# Residue replacements in a nanobody directed at alkylmercury lyase

Target, alkylmercury lyase from Actinomycetes: MRVEMLIVPDCPNGPVLKERLELVLAGRTDVELAEHVVEGQAEAERRGMHGSPTLLVDGRDPFAEPDAPATVSCRLYRSADGRIGGAPSMEELRRVLGIPGTGTGGADRAAGRAG

Starting nanobody, numbered sequentially along the chain: QVQLQESGGGLVQPGGSLRLSCAASGFTFSDNNMYWVRQAPEKGLEWVSTIYPSDGSTYYKDSVKGRFTVSRDNAKNTLYLQMNSLKPEDAAQYYCAKGFLWIINGDPTLGDHIYRGQGTQVTVSS

Structure prediction before any mutation:
Amino acid sequence: MRVEMLIVPDCPNGPVLKERLELVLAGRTDVELAEHVVEGQAEAERRGMHGSPTLLVDGRDPFAEPDAPATVSCRLYRSADGRIGGAPSMEELRRVLGIPGTGTGGADRAAGRAG
Amino acid sequence: QVQLQESGGGLVQPGGSLRLSCAASGFTFSDNNMYWVRQAPEKGLEWVSTIYPSDGSTYYKDSVKGRFTVSRDNAKNTLYLQMNSLKPEDAAQYYCAKGFLWIINGDPTLGDHIYRGQGTQVTVSS
């Protein structure tokens, strides 16, 4: 599994996401971790950056909205319980990375699906 | 408590060989990626080699490929680095490490939750 973090220079939320990724991925031996510092719009477009920080899992942003534009702006993440932060929560990271966690099965609800 | 203790450093001439060892305790050694890293005086830490636990795959910094060999003995909880054809630029404090390495702009960099020992000195001089 390839995990990439895309950030702009001096992004204050880059370190937050990096720490959370290391905690969630602890005990994994099959993960390649990369960080890319993106300095302009052209590179953001080539790499698929949707604000800073962006997480790519096997080349895809699991938090991207449909038709999300490439951008170097700051990004906000909303957790399932309504909290807002500059990086995905531990629970959201476990979900998108396929990492089992205690009690995470009940938090994954899609709109229009029975639970 | 994670503990790592490096040994086997010393003074060698250019072209010489050394074998470094790292004794590990306080974690399940056989389940962990292990790394060798080094630090020359007044420089940052530099990644040297990686060994994976499952398939035993090994990876090396380009400047040491073909000269250095990383290996592990899971029964002894010990990591090894065989260093052959040593060059003056290999002189550094060598550490074994546990945790994550990030590739940042093409360069391996230590993660925030890296563990390492006290290190062992390798000196290469004529």
């Amino acid at each position: 599994m390839r995990v990439e973090m895309l950030i702009v220079p001096d992004c204050p939320n880059g370190p937050v996401l990096k720490e959370r990724l290391e905690l969630v991925l602890a005990g994994r031996t099959d993960v390649e971790l990369a960080e890319h510092v993106v300095e302009g719009q052209a590179e953001a477009e080539r790499r698929g950056m949707h604000g800073s920080p962006t997480l790519l899992v096997d080349g895809r942003d699991p938090f991207a909205e449909p038709d999300a534009p490439a951008t170097v702006s700051c990004r906000l993440y909303r957790s399932a319980d309504g909290r807002i932060g500059g990086a995905p929560s531990m629970e959201e990271l476990r979900r998108v990375l396929g990492i089992p966690g205690t009690g995470t099965g009940g938090a994954d609800r899609a709109a229009g699906r029975a639970g | 408590q994670v503990q790592l203790q490096e040994s086997g450093g010393g003074l060698v001439q250019p072209g010489g060989s050394l074998r470094l060892s790292c004794a590990a305790s306080g974690f399940t050694f056989s389940d962990n990626n292990m790394y060798w890293v080094r630090q020359a005086p007044e420089k940052g830490l530099e990644w040297v080699s990686t060994i994976y636990p499952s398939d035993g795959s090994t990876y090396y910094k380009d400047s040491v490929k073909g000269r250095f060999t990383v290996s592990r003995d899971n029964a002894k909880n010990t990591l090894y680095l065989q260093m052959n054809s040593l060059k003056p630029e290999d002189a550094a404090q060598y550490y074994c490490a546990k945790g994550f390495l990030w590739i940042i702009n093409g360069d391996p960099t230590l993660g925030d939750h890296i563990y390492r020992g006290q290190g062992t000195q390798v000196t290469v001089s004529s």

All structures and outcomes described here are computed predictions that have not been verified by experiment.

## p.Leu101Asp and p.Gly111Tyr

Against the target, the p.Leu101Asp/p.Gly111Tyr mutant is predicted to perform far worse than the starting nanobody, the initial template. In the template's CDR3, Leu101 grazes target Leu33 and Gly111 grazes target Glu22. The mutant cannot be placed reliably, perhaps because the added charge or bulk disturbs the loop.

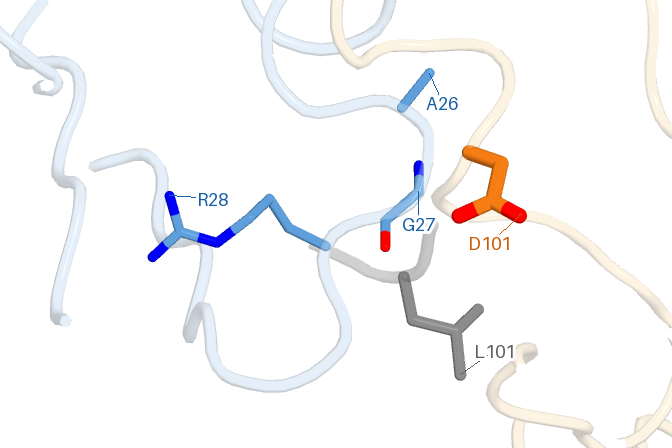
Replacement p.Leu101Asp is overlaid on the template pose near target Ala26, Gly27 and Arg28, with the old side chain gray, the new one orange and the target blue. Dashes in these pictures mark polar contacts in a single prediction; some don't hold up in repeat predictions, and the text doesn't count them.

## p.Tyr52Asn and p.Ile103Glu

If tested, p.Tyr52Asn with p.Ile103Glu should come out ahead of the template. In CDR2, Asn52 only brushes target Thr29, against which tyrosine rests. In CDR3, Glu103 keeps isoleucine's backbone hydrogen bonds to target strand residues Leu33 and Glu35 and its packing against Ala34. Binder Asp112 gains contact with target Lys18, but the contacts do not clearly explain the improvement. This mutant becomes the template.

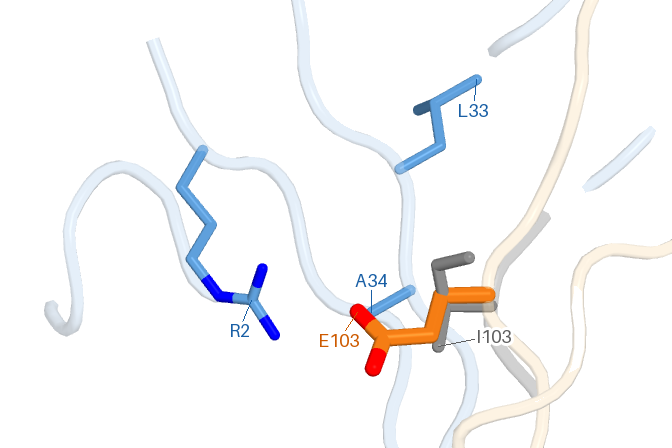
Replacement p.Ile103Glu is shown with target Arg2, Leu33 and Ala34.

## p.Asn33Tyr, p.Glu103Met and p.Asp112Ser

In silico, combining p.Asn33Tyr, p.Glu103Met and p.Asp112Ser should lower affinity. Binder positions 33 (CDR1) and 53 (CDR2) lose their packing against target Thr29. Binder Met103 and Ser112 keep the backbone hydrogen bonds but lose contact with target Ala34 and Lys18, respectively. These scattered losses may add up, and the template is retained.

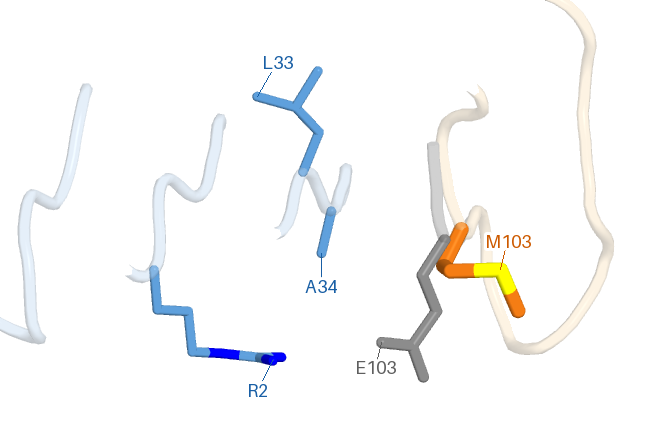
Replacement p.Glu103Met is shown with target Arg2, Leu33 and Ala34.

## p.Ser54Arg, p.Phe100Leu and p.Gly111Ser

After p.Ser54Arg, p.Phe100Leu and p.Gly111Ser, the binder is expected to hold the target far more loosely than the template does. Template Ser54 and Gly111 hardly reach the target, whereas Phe100 in CDR3 lies against target helix residues Glu22 and Leu25, loop residue Ala26 and strand residue Leu33. No dependable binding mode emerges. Leucine may cover this largely nonpolar patch poorly, although its effect is not isolated.

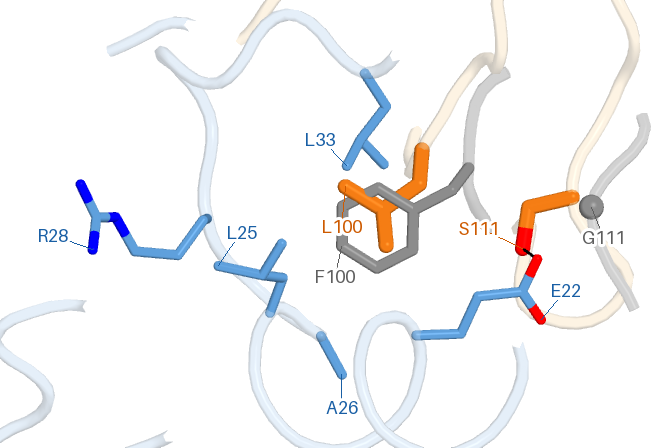
Replacements p.Phe100Leu and p.Gly111Ser are shown with target Glu22, Leu25, Ala26 and Leu33.

## p.Asp112Arg and p.His113Tyr

The p.Asp112Arg/p.His113Tyr mutant is predicted to perform far worse than the template. Both original CDR3 residues hydrogen-bond through their backbones to target Glu22, and His113 also sits against target Glu19, Glu22 and Leu23. Although arginine removes a negative charge beside Glu22, the mutant has no convincing placement. The larger side chains may crowd the helix.

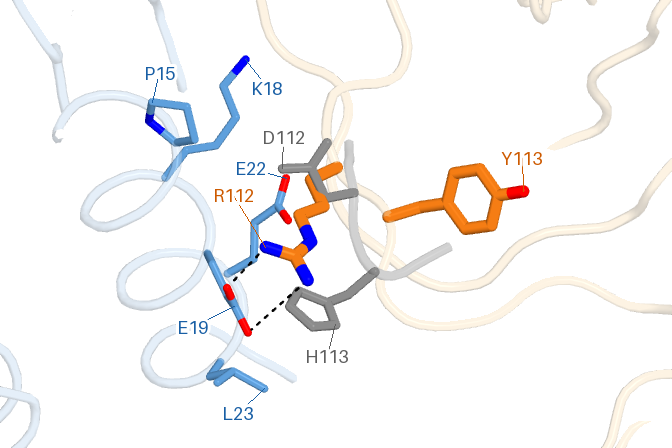
Replacements p.Asp112Arg and p.His113Tyr are shown with target Lys18, Glu19, Glu22 and Leu23.

## p.Asn32Val and p.Phe100Gly

If tested, p.Asn32Val with p.Phe100Gly should fall behind the template. Binder Val32 makes firmer contact with target Thr29, but Gly100 only skims target Glu22 and Leu33. The binder shifts: its Asp31 replaces Asn33 and Pro53 against target Thr29, its Tyr115 reaches target Ala26, and its Asp112 leaves target Lys18. Loss of the phenyl ring is the likelier cause.

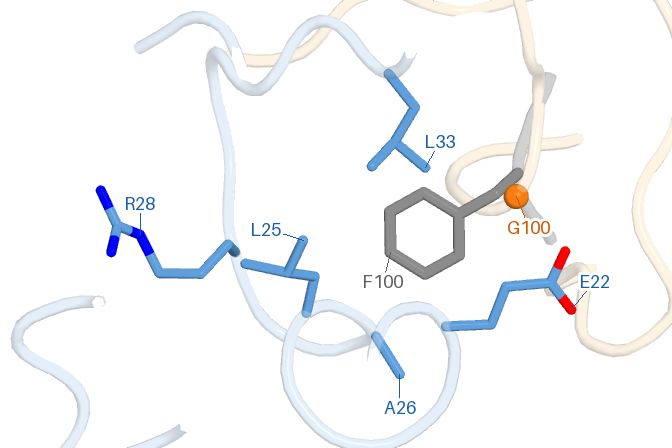
Replacement p.Phe100Gly is shown with target Glu22, Leu25, Ala26 and Leu33.

## p.Trp102Gln

In silico, p.Trp102Gln should sharply lower affinity. Trp102 in CDR3 spans target Lys18 and Glu22 on the helix and Leu33 and Ala34 on the strand, and hydrogen-bonds to Glu22. Glutamine can also donate a hydrogen bond, yet yields no reliable complex, suggesting that the broad indole surface matters. The template keeps tryptophan.

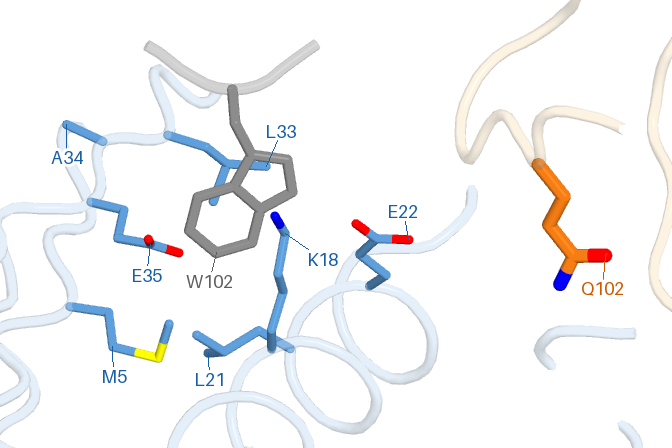
Replacement p.Trp102Gln is overlaid on the template pose among target Lys18, Leu21, Glu22, Leu33 and Ala34.

## p.Leu110Pro

After p.Leu110Pro, the binder is predicted to hold the target more tightly than the template does. Neither residue at this CDR3 position makes a persistent target contact, and binder Asn33 and Pro53 lose packing against target Thr29. Contacts therefore do not explain the gain; proline may stiffen the loop in a suitable shape. The replacement is carried forward.

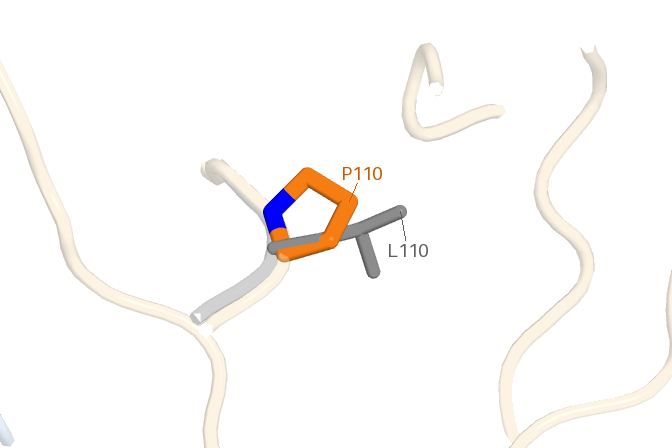
Replacement p.Leu110Pro is shown with no target residue close enough to draw.

## p.Asp112Pro and p.His113Asn

Against the target, the p.Asp112Pro/p.His113Asn mutant is expected to outperform the template. Binder Pro112 gives up a backbone hydrogen bond to target Glu22, but removes a like charge and rests against target Lys18, Glu19 and Glu22. Binder Asn113 loses contact with target Leu23, keeps the backbone bond to Glu22, and adds hydrogen bonds to Glu22 and the Glu19 backbone. Binder Trp102 loses packing against target Glu22. Compact, neutral residues appear to suit this acidic helix face, and both enter the template.

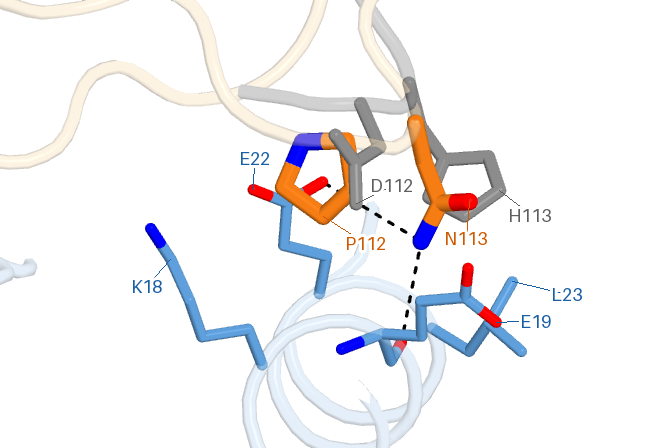
Replacements p.Asp112Pro and p.His113Asn are shown with target Lys18, Glu19, Glu22 and Leu23.

## p.Leu101Gly, p.Ile104His and p.Gly111Arg

If tested, the mutant with p.Leu101Gly, p.Ile104His and p.Gly111Arg should come out far behind the template. Template Ile104 leans on target Glu35, while Leu101 and Gly111 make only marginal contact. The mutant lacks a trustworthy pose, leaving the cause unresolved. All three mutants replacing Gly111 fare badly, which may reflect a need for glycine, but each carries other changes.

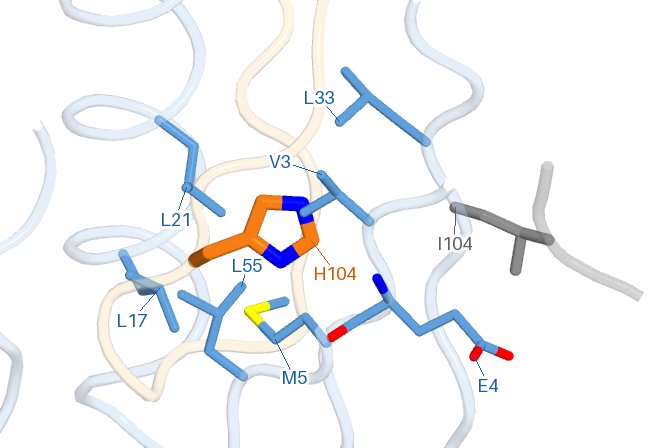
Replacement p.Ile104His is overlaid on the template pose near target Val3, Met5, Leu21 and Leu33.

## p.Pro53Ala, p.Leu101Val and p.Pro108Arg

In silico, p.Pro53Ala, p.Leu101Val and p.Pro108Arg together should raise affinity. Binder Ala53 only grazes target Thr29, against which Pro53 packs in some models. Binder Val101, like leucine, just reaches target Leu33, and position 108 still has no lasting contact. The benefit may be indirect: binder Asn33 gains a hydrogen bond to the target Thr29 backbone, and Trp102 regains packing against target Glu22. This mutant becomes the template.

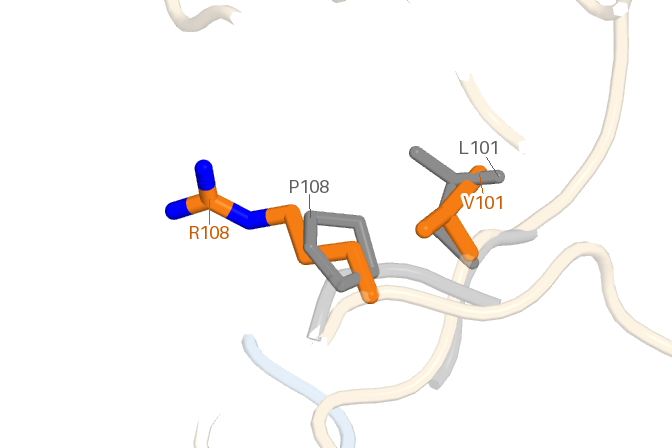
Replacements p.Leu101Val and p.Pro108Arg are shown with no target residue close enough to draw.

## p.Asn33Asp and p.Asn105Val

After p.Asn33Asp and p.Asn105Val, the modelled grip on the target is far looser than the template's. Template Asn33 bonds to the target Thr29 backbone, while Asn105 lightly touches target Glu35. No credible complex is obtained. Aspartate lacks the amide donor, a plausible cause, though valine could also disturb CDR3.

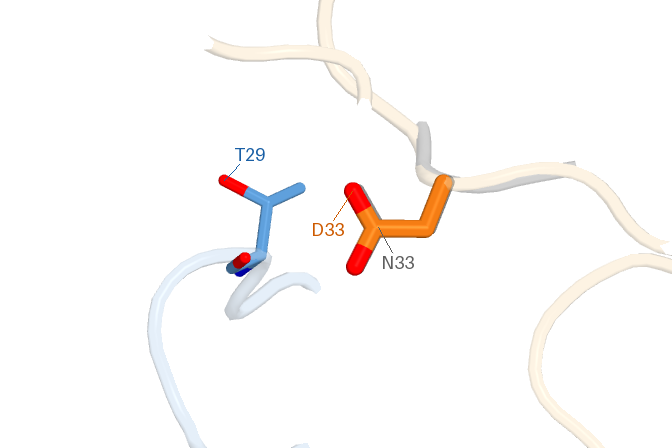
Replacement p.Asn33Asp is overlaid on the template pose beside target Thr29.

## p.Phe100Gln

The p.Phe100Gln mutant is predicted to perform worse than the template. Glutamine still contacts target Glu22 and Leu33 and adds a hydrogen bond to the Leu25 backbone, but loses packing against Leu25 and Ala26. The polar bond apparently does not repay the lost nonpolar coverage.

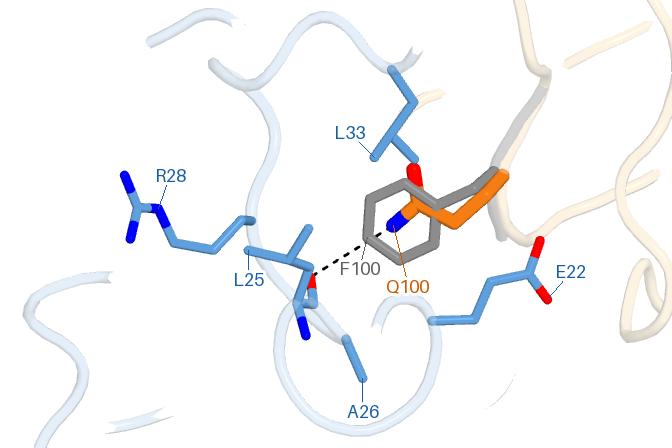
Replacement p.Phe100Gln is shown with target Glu22, Leu25, Ala26 and Leu33.

## p.Asn33Ala, p.Glu103Ile and p.Pro112Gly

If tested, the mutant with p.Asn33Ala, p.Glu103Ile and p.Pro112Gly should trail the template by a wide margin. Binder Ala33 loses target Thr29. Binder Ile103 keeps the strand pairing and reaches target Glu32, but forfeits the salt bridge that Glu103 makes with target Arg2 in this template. Binder Gly112 trades packing against target Lys18 and Glu22 for a backbone hydrogen bond to Glu22. The binder shifts, bringing its Trp102 against target Glu35. Any of these losses may contribute.

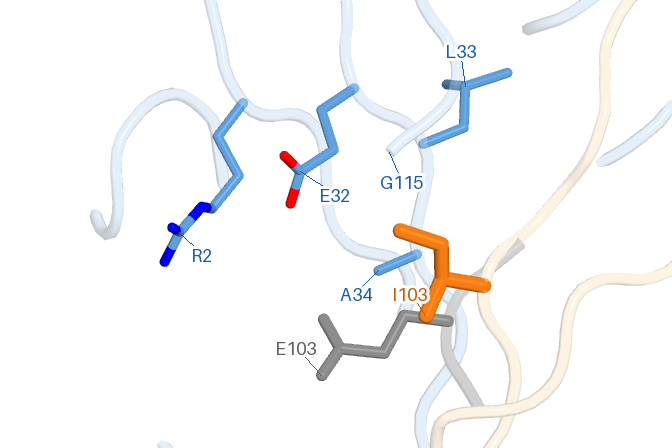
Replacement p.Glu103Ile is shown with target Arg2, Glu32, Leu33 and Ala34.

## p.Ile104Leu and p.Asn113Asp

In silico, p.Ile104Leu with p.Asn113Asp should greatly lower affinity relative to the template. Template Ile104 contacts target Glu35, and Asn113 bonds to target Glu22 through both backbone and side chain. The mutant cannot be positioned with confidence. Aspartate probably exchanges a hydrogen bond for repulsion, although leucine's different branching may also matter.

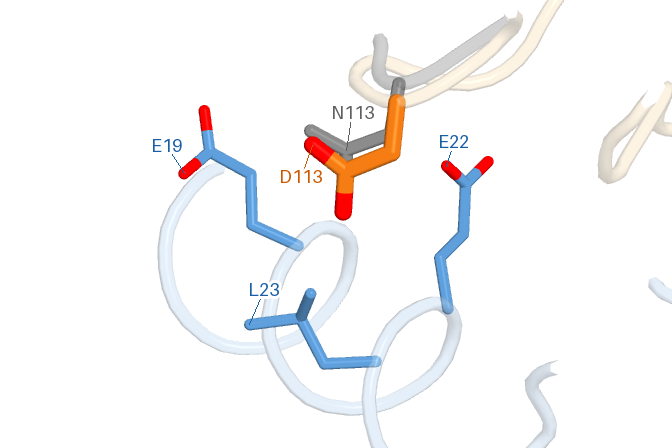
Replacement p.Asn113Asp is overlaid on the template pose near target Glu19, Glu22 and Leu23.

## The final template and the target's preferences

The best design carries p.Tyr52Asn, p.Pro53Ala, p.Leu101Val, p.Ile103Glu, p.Pro108Arg, p.Leu110Pro, p.Asp112Pro and p.His113Asn. Its interface is confidently modelled, and it is predicted to perform far better than the starting nanobody.

Final sequence: QVQLQESGGGLVQPGGSLRLSCAASGFTFSDNNMYWVRQAPEKGLEWVSTINASDGSTYYKDSVKGRFTVSRDNAKNTLYLQMNSLKPEDAAQYYCAKGFVWEINGDRTPGPNIYRGQGTQVTVSS

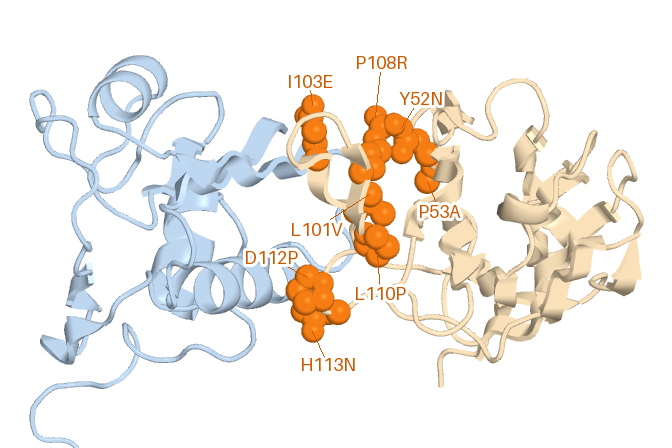
The final complex is shown with the target pale blue, the binder pale orange and side chains differing from the start as orange spheres.

The predictions favor a CDR3 that bridges the target's helix and strand with aromatic Phe100 and Trp102, each supported by a single-replacement mutant. Along the strand, they favor backbone pairing at binder position 103, a glutamate there to meet target Arg2, and Ile104 against target Glu35. Beside target Glu22, they favor compact, neutral residues: Pro112 for packing and Asn113 for hydrogen bonding. Binder Asn33 offers an amide to the target Thr29 backbone, and Pro110 may brace the loop.

The predictions disfavor giving up either aromatic ring. Less certainly, because the evidence comes from combined replacements, they also disfavor replacing Gly111, adding bulk at positions 112 and 113, and placing acidic side chains at 33 or 113.